A binder to this helix-turn-helix domain-containing protein has to satisfy two kinds of chemistry at once. Aromatic and aliphatic side chains lie close to acidic and basic ones, and covering the oily groups risks stripping water from their charged neighbours.

The target sequence: MTLNDQLRHLPKFLTVREVADFTFCHDRTVRRWIRSGTLSALETPEGLRIPRRELRRFLGLQEAS

The starting antibody Fv: VH: EVQLVQSGAEVKKPGASVKVSCKASGYTFTEYKMHWVRQAPGQGLEWIGGISISIDRTVYRRKFQGRVTMTADTSTSTVYMELSSLRSEDTAVYYCARDGRDTDFEVWGQGTLVTVSS VL: DVQVTQSPSSLSASVGDRVTITCRSSQSHLLYDGDNFLSWYLHKPGKAPQLLIYEVSDRASGVPDRFSGSGSGTDFTLTISSLQPEDFATYYCMQDYIRSYTFGQGTKVEIK

A model of the two together, with the target as the first chain:
């Protein structure tokens, strides 16, 4: 299963923790990406949310046909 | 109290496989990554790989790709590392270590000596 | 792959000495605009490694304030301001990137 295929199984909006688990890094790293503007996130009443499409862009992946 | 308890020492012949277990307790098992690190005699620490247990995603250092498999059993809160095609150079103490969400390897297992000899 | 080099490989010191260990990475992480994350570990024979410093300069829980970390980019330093008997050990830095974790080769601190 490719990385892009694995990404399709994730929620359309991810928490910081879900992004960190998928990218195999720390929550602090993901928060740093968001703070620097490298990764776009939405602020919601439940916390930060990262659109799956944004994570795909960040990782340099393209939607399969 | 957070603890990682590893399986006992192993003696193996070249070409065999070894499977080391690491049982976790005192925290929510699926919320943390688990890593494996080894130290061969007279050598430094070497990261082997790790697993994001919540999504069953593994990452291995390139030199171990194809020889190592890491798995998790959420029903027993246990992570396993299996290393195949053993050589004498694989003789080492193998540690599991839990990765903190905002820290690094805070909690370590006691270590498992694997000896590979003919 | 990232290489991480410590200096010195070993040193001899007395109780009370100030000890400085350096760690140099072959590159900064390339996927984002940030400092690399670097941690320091203490390792004694027969014991599991112990986390001392994470995120370059933050002390782990229970670590005495004589241990401090600093640095940025590719160059990082661990300082022990006044060496104690329990501090004779081998010290490792570790640098983490997306999907990659690399230890330095270690610095052995021995009794003079």
């Amino acid at each position: 299963m490719t990385l892009n295929d694995q990404l399709r199984h994730l929620p359309k909006f991810l928490t910081v923790r879900e992004v960190a688990d998928f990218t195999f890094c720390h929550d602090r790293t993901v928060r740093r990406w968001i703070r620097s503007g490298t990764l776009s996130a939405l602020e919601t009443p439940e916390g930060l949310r990262i659109p799956r499409r944004e994570l795909r862009r960040f990782l340099g992946l393209q939607e399969a046909s | 109290e957070v603890q990682l308890v590893q399986s006992g020492a192993e003696v193996k012949k070249p070409g065999a496989s070894v499977k080391v277990s690491c049982k976790a307790s005192g925290y929510t098992f699926t919320e943390y990554k688990m890593h494996w690190v080894r130290q061969a005699p007279g050598q430094g620490l070497e990261w082997i790989g790790g697993i994001s247990i919540s999504i069953d995603r593994t990452v291995y250092r390139r030199k171990f790709q194809g020889r190592v498999t890491m798995t998790a059993d959420t029903s027993t809160s246990t992570v396993y590392m299996e290393l195949s095609s053993l050589r004498s150079e694989d003789t080492a103490v193998y540690y599991c270590a839990r990765d903190g969400r905002d820290t690094d390897f805070e909690v370590w297992g006691q270590g498992t000596l694997v000896t590979v000899s003919s | 792959d990232v290489q991480v080099t410590q200096s010195p490989s070993s040193l001899s010191a007395s109780v009370g000495d100030r000890v400085t260990i350096t760690c140099r990475s072959s590159q900064s992480h390339l996927l984002y605009d940030g400092d690399n994350f670097l941690s320091w570990y203490l390792h004694k024979p027969g014991k599991a490694p112990q986390l001392l410093i994470y995120e370059v300069s933050d002390r782990a829980s229970g670590v005495p304030d004589r241990f401090s970390g600093s640095g940025s980019g590719t160059d990082f330093t661990l300082t022990i301001s006044s060496l104690q008997p329990e501090d004779f050990a081998t010290y490792y830095c570790m640098q983490d990137y997306i999907r990659s974790y690399t230890f330095g080769q270690g610095t052995k601190v021995e009794i003079k």

Nothing here is measured: the structures are predictions, and each outcome comes from comparing how a model rates the interfaces. Numbering runs sequentially along each chain. Binder residues carry the label VH or VL, and unlabelled ones belong to the target. Each design is made from the best so far, called the baseline.

The first design combines VH Arg57Phe with VL Phe37Gln and ranks better than the start. In CDR-H2, the arginine hydrogen-bonds to Gln6 and the Phe22 backbone. Phenylalanine gives up those bonds and lies against Gln6, Phe22 and Phe24, plausibly a better match for an aromatic patch. In CDR-L1, a ring resting on Arg28, Thr29 and Arg32 gives way to a glutamine that makes little contact. Neither edit can be credited alone, and both enter the baseline.

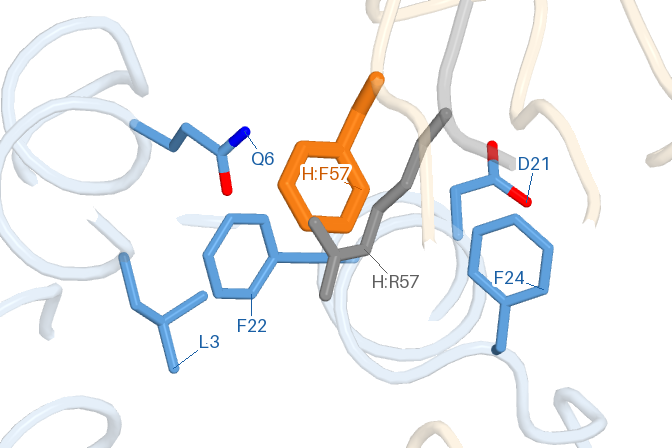
VH Arg57Phe near Gln6, Phe22 and Phe24, with the old side chain gray, the new one orange and target residues blue. In every panel, a dashed line is a polar contact in that particular model; some don't hold up in repeat predictions, and the text doesn't count them.

With VH Arg101Lys and VL Gln37His, the design ranks about the same. Lysine, in CDR-H3, stays against Arg17 but lacks the arginine's salt bridges to Asp21 and Asp27, while histidine settles on Thr29. A positive charge near those acids may be enough, or the edits may offset each other. Neither is kept.

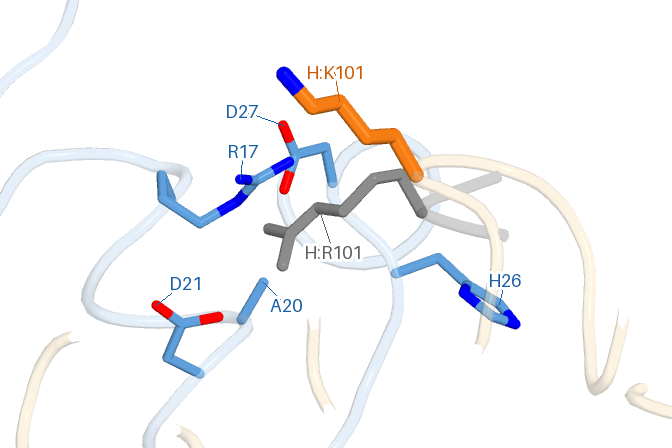
VH Arg101Lys beside Arg17, Asp21 and Asp27.

VL Arg99Asn ranks better and joins the baseline. Both side chains at this CDR-L3 position contact Thr23, and the hydrogen bonds to the backbones of Phe22 and Thr23 persist, so the local contacts do not explain the gain. Elsewhere, new hydrogen bonds link VL Glu55 to His26 and VH Asp102 to the Asp27 backbone, which may contribute.

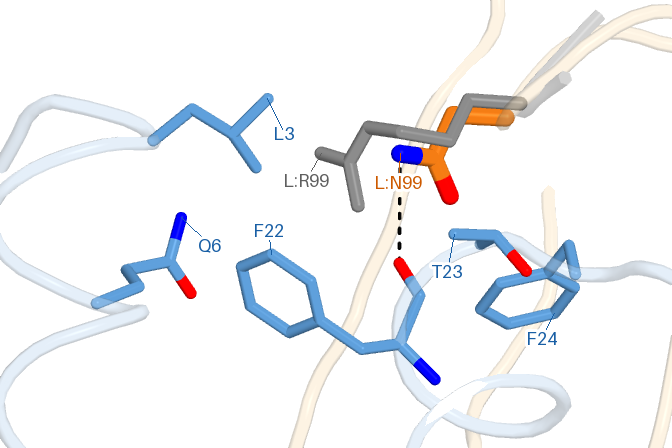
VL Arg99Asn with Leu3, Phe22 and Thr23.

Pairing VH Phe57Tyr with VH Arg101Asp gives a design that ranks far worse. The model cannot place this antibody reliably, so there are no new contacts to read. Chemically, a hydroxyl is added to a ring that touches Leu3, Gln6, Phe22 and Phe24, and an acid replaces the partner of Asp21 and Asp27. Either could be costly.

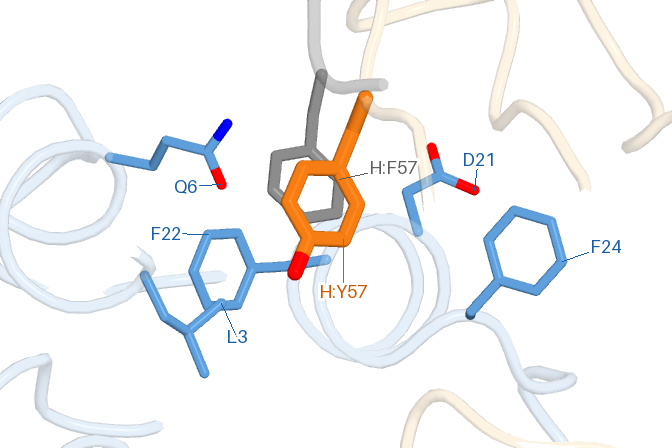
VH Phe57Tyr among Leu3, Gln6, Phe22 and Phe24.

VH Ser52Leu with VL Gln37Phe also ranks far worse, again without a dependable placement. The small serine fits against Asp21 and Phe24 and hydrogen-bonds to the Asp21 backbone. Leucine has no hydroxyl and may be too bulky there. The VL edit restores the starting ring at the expense of a hydrogen bond to Thr29, so the blame cannot be assigned.

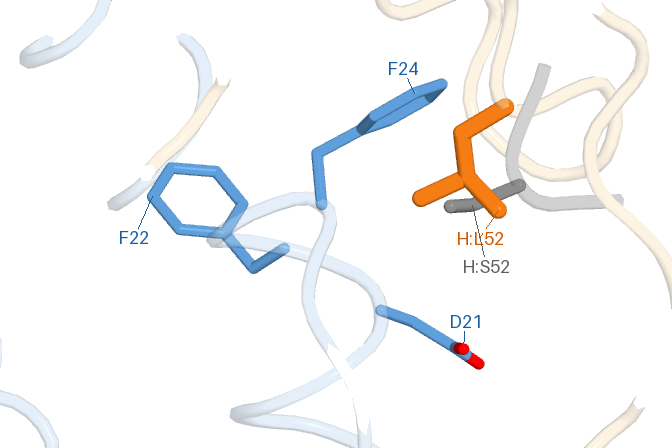
VH Ser52Leu next to Asp21, Phe22 and Phe24.

On its own, VH Thr103Tyr ranks far worse. This CDR-H3 position bonds to His26 through its backbone, before and after the edit. Its neighbour VH Asp102, however, loses its bond to the Asp27 backbone and its packing against Arg28, suggesting that the large ring disturbs the loop.

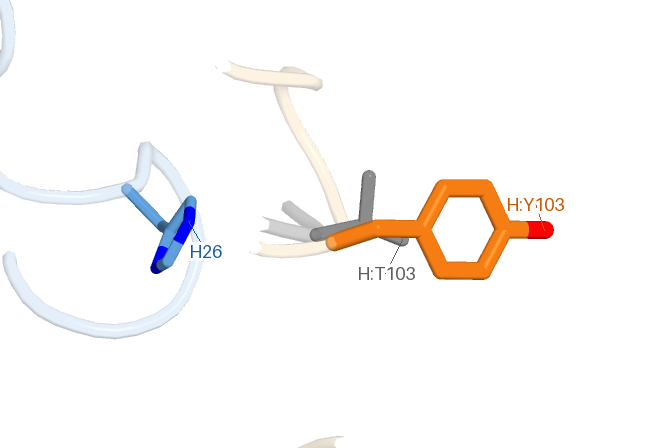
VH Thr103Tyr shown with His26.

A design carrying VH Thr103Leu and VL Leu31Ile likewise ranks far worse. The backbone bond to His26 survives, but VH Asp102 again loses its bond to Asp27, and VL Glu55 lets go of His26. The VL edit removes a faint contact with Phe58. Both replacements for the threonine are consistent with a loop that prefers a small polar residue, although only tyrosine is tested alone.

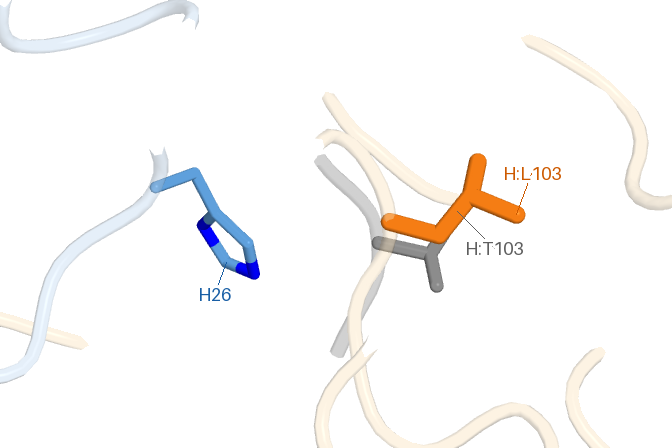
VH Thr103Leu shown with His26.

The single edit VL Ile98Thr ranks far worse. Isoleucine reaches from CDR-L3 to Thr23, Trp33 and Leu59, whereas threonine retains only Trp33. Both are branched at the beta carbon, so the likely cost is the shorter, more polar side chain on a largely hydrophobic surface.

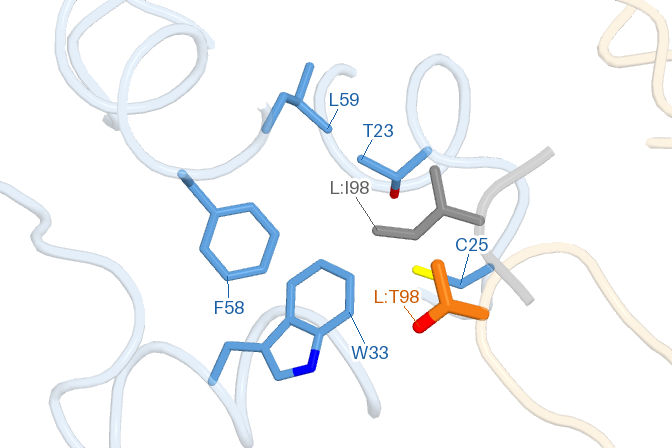
VL Ile98Thr facing Thr23, Trp33, Phe58 and Leu59.

Together, VH Asp104Leu and VL Tyr32Phe rank far worse. Leucine still touches His26 but cannot replace the aspartate's hydrogen bond to it, and the CDR-L1 ring moves from Trp33 to Phe58. VH Arg101 and VH Asp102 also lose bonds to the Asp27 backbone. A disrupted polar network around CDR-H3 is a plausible cause, though the VL edit may share responsibility.

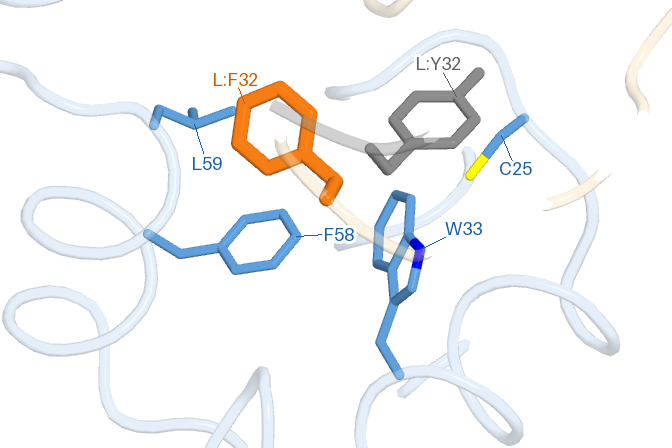
VL Tyr32Phe near Trp33 and Phe58.

When VH Phe57Asp accompanies VL Leu31Val, the design ranks far worse. The ring's contacts with Leu3, Gln6, Phe22 and Phe24 dwindle to a graze of Phe22, valine loses the leucine's slight contact with Phe58, and the antibody shifts on the target. A short carboxylate probably suits the oily patch poorly, but its effect is not isolated.

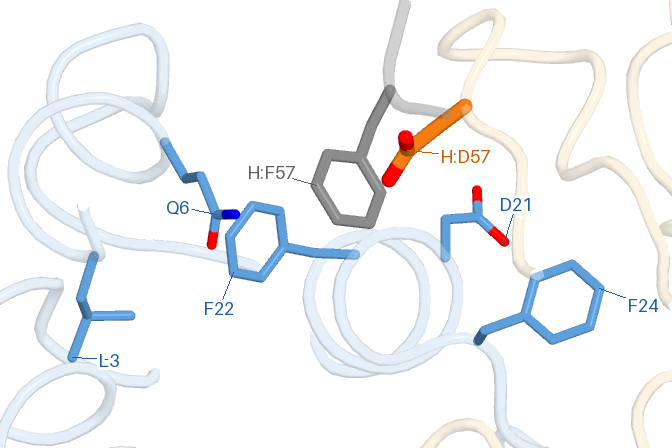
VH Phe57Asp with Leu3, Gln6, Phe22 and Phe24.

VL Tyr32Met with VL Asn99Met ranks better, and both edits are carried forward. The CDR-L1 methionine lies against Phe58, whereas tyrosine meets Trp33. The CDR-L3 methionine gives up the hydrogen bond to the Phe22 backbone, keeps the contacts with Thr23, and adds packing against Leu3 and Phe22. Flexible nonpolar chains may mould well to these surfaces, though their separate contributions are unknown.

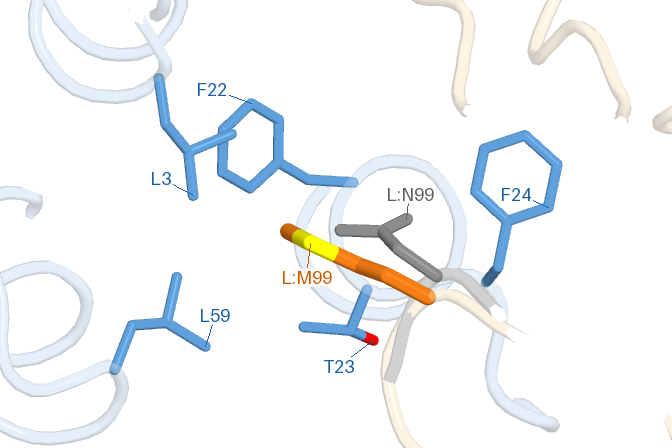
VL Asn99Met beside Leu3, Phe22 and Thr23.

Against this new baseline, VH Ile51Leu with VH Arg101Asp ranks worse. Isoleucine and leucine alike only skim Phe24. The larger change is in CDR-H3, where arginine forms salt bridges to Asp21 and Asp27 and bonds to the Arg17 backbone. Aspartate manages only a bond from its own backbone to His26.

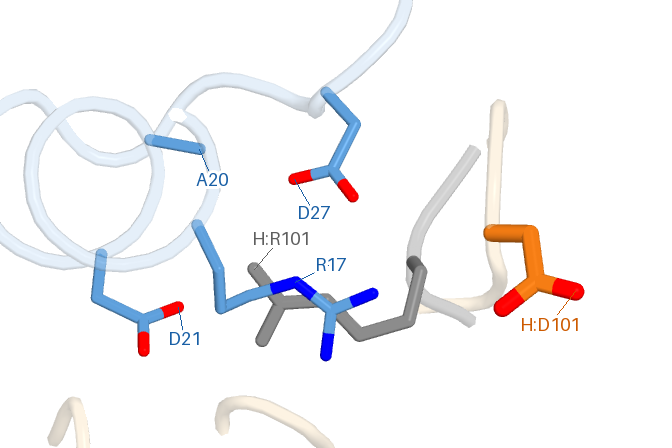
VH Arg101Asp near Arg17, Asp21 and Asp27.

The combination of VH Arg101Ser and VL Met99Arg ranks far worse. Serine loses the salt bridges and hardly reaches His26. The restored VL arginine bonds to the Phe22 backbone but lacks methionine's packing against that residue, and VH Phe57 loses Leu3 and Phe24. Disturbing both the acidic and the hydrophobic patch may explain the size of the drop.

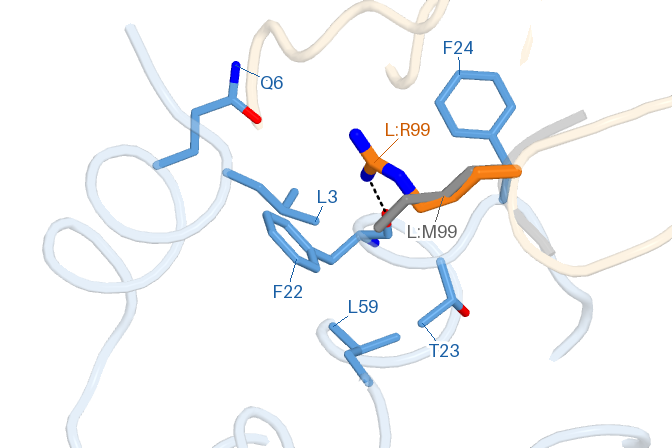
VL Met99Arg among Leu3, Phe22, Thr23 and Phe24.

Made alone, VH Arg101Asp ranks worse. The same contacts disappear as when it is paired with VH Ile51Leu, so the charge reversal is enough to account for that earlier result. Aspartate is presumably both too short and repelled by Asp21 and Asp27, despite the nearby positive Arg17.

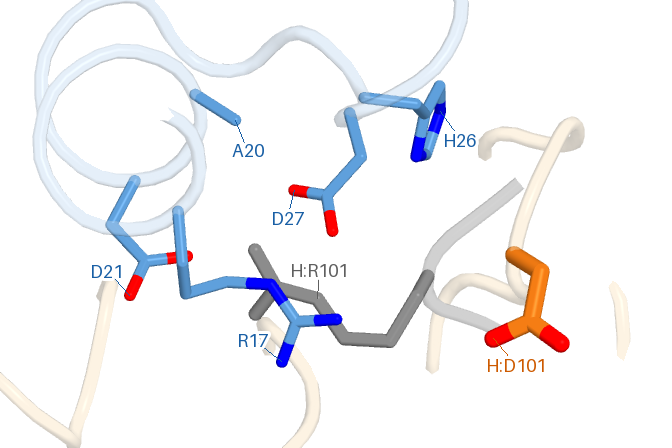
VH Arg101Asp with Arg17, Asp21, His26 and Asp27.

With VH Ile55Tyr and VH Asp102His, the design ranks far worse. Tyrosine keeps Leu10 and Asp21 and gains a hydrogen bond to Glu18, but loses Phe22, while VH Ser52 and VH Ser54 lose their bonds to Asp21. Histidine forfeits the aspartate's hydrogen bonds along His26, Asp27 and Arg28. The new bond apparently cannot repay these losses, whichever edit matters more.

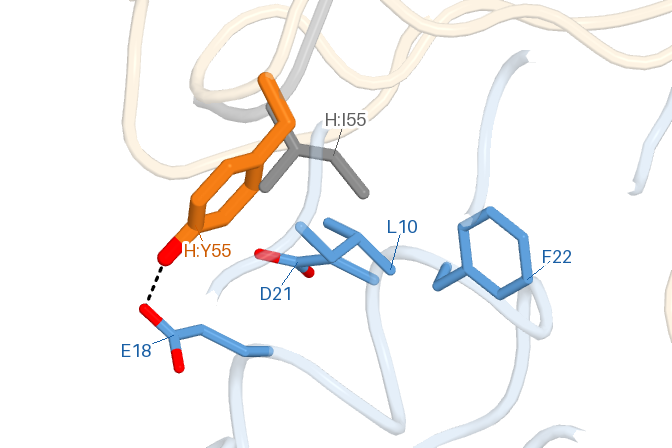
VH Ile55Tyr beside Leu10, Glu18, Asp21 and Phe22.

The best design overall carries VH Arg57Phe with VL Tyr32Met, VL Phe37Gln and VL Arg99Met. It ranks far better than the start, and its interface is predicted with confidence.

Its sequence: VH: EVQLVQSGAEVKKPGASVKVSCKASGYTFTEYKMHWVRQAPGQGLEWIGGISISIDFTVYRRKFQGRVTMTADTSTSTVYMELSSLRSEDTAVYYCARDGRDTDFEVWGQGTLVTVSS VL: DVQVTQSPSSLSASVGDRVTITCRSSQSHLLMDGDNQLSWYLHKPGKAPQLLIYEVSDRASGVPDRFSGSGSGTDFTLTISSLQPEDFATYYCMQDYIMSYTFGQGTKVEIK

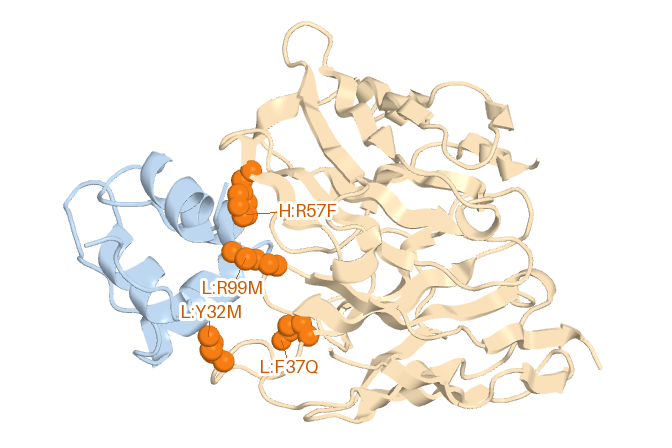
The final complex, with the target pale blue, the binder pale orange and side chains that differ from the start as orange spheres.

For this target, the predictions favor nonpolar cover over two patches. Phenylalanine at VH 57 and methionine at VL 99 together cover Leu3, Phe22 and Phe24, while isoleucine at VL 98 and methionine at VL 32 cover Trp33 and Phe58. For the polar surface they favor a long, positive side chain at VH 101 near Asp21 and Asp27, small serines at VH 52 and VH 54 beside Asp21, and the aspartate, threonine and aspartate at VH 102 to 104 that hydrogen-bond around His26.

Single edits argue against an acid at VH 101, a large ring at VH 103 and a smaller polar residue at VL 98. Paired edits suggest, less directly, avoiding charge at VH 57, added bulk at VH 52 or VH 55, and loss of the aspartates at VH 102 and VH 104.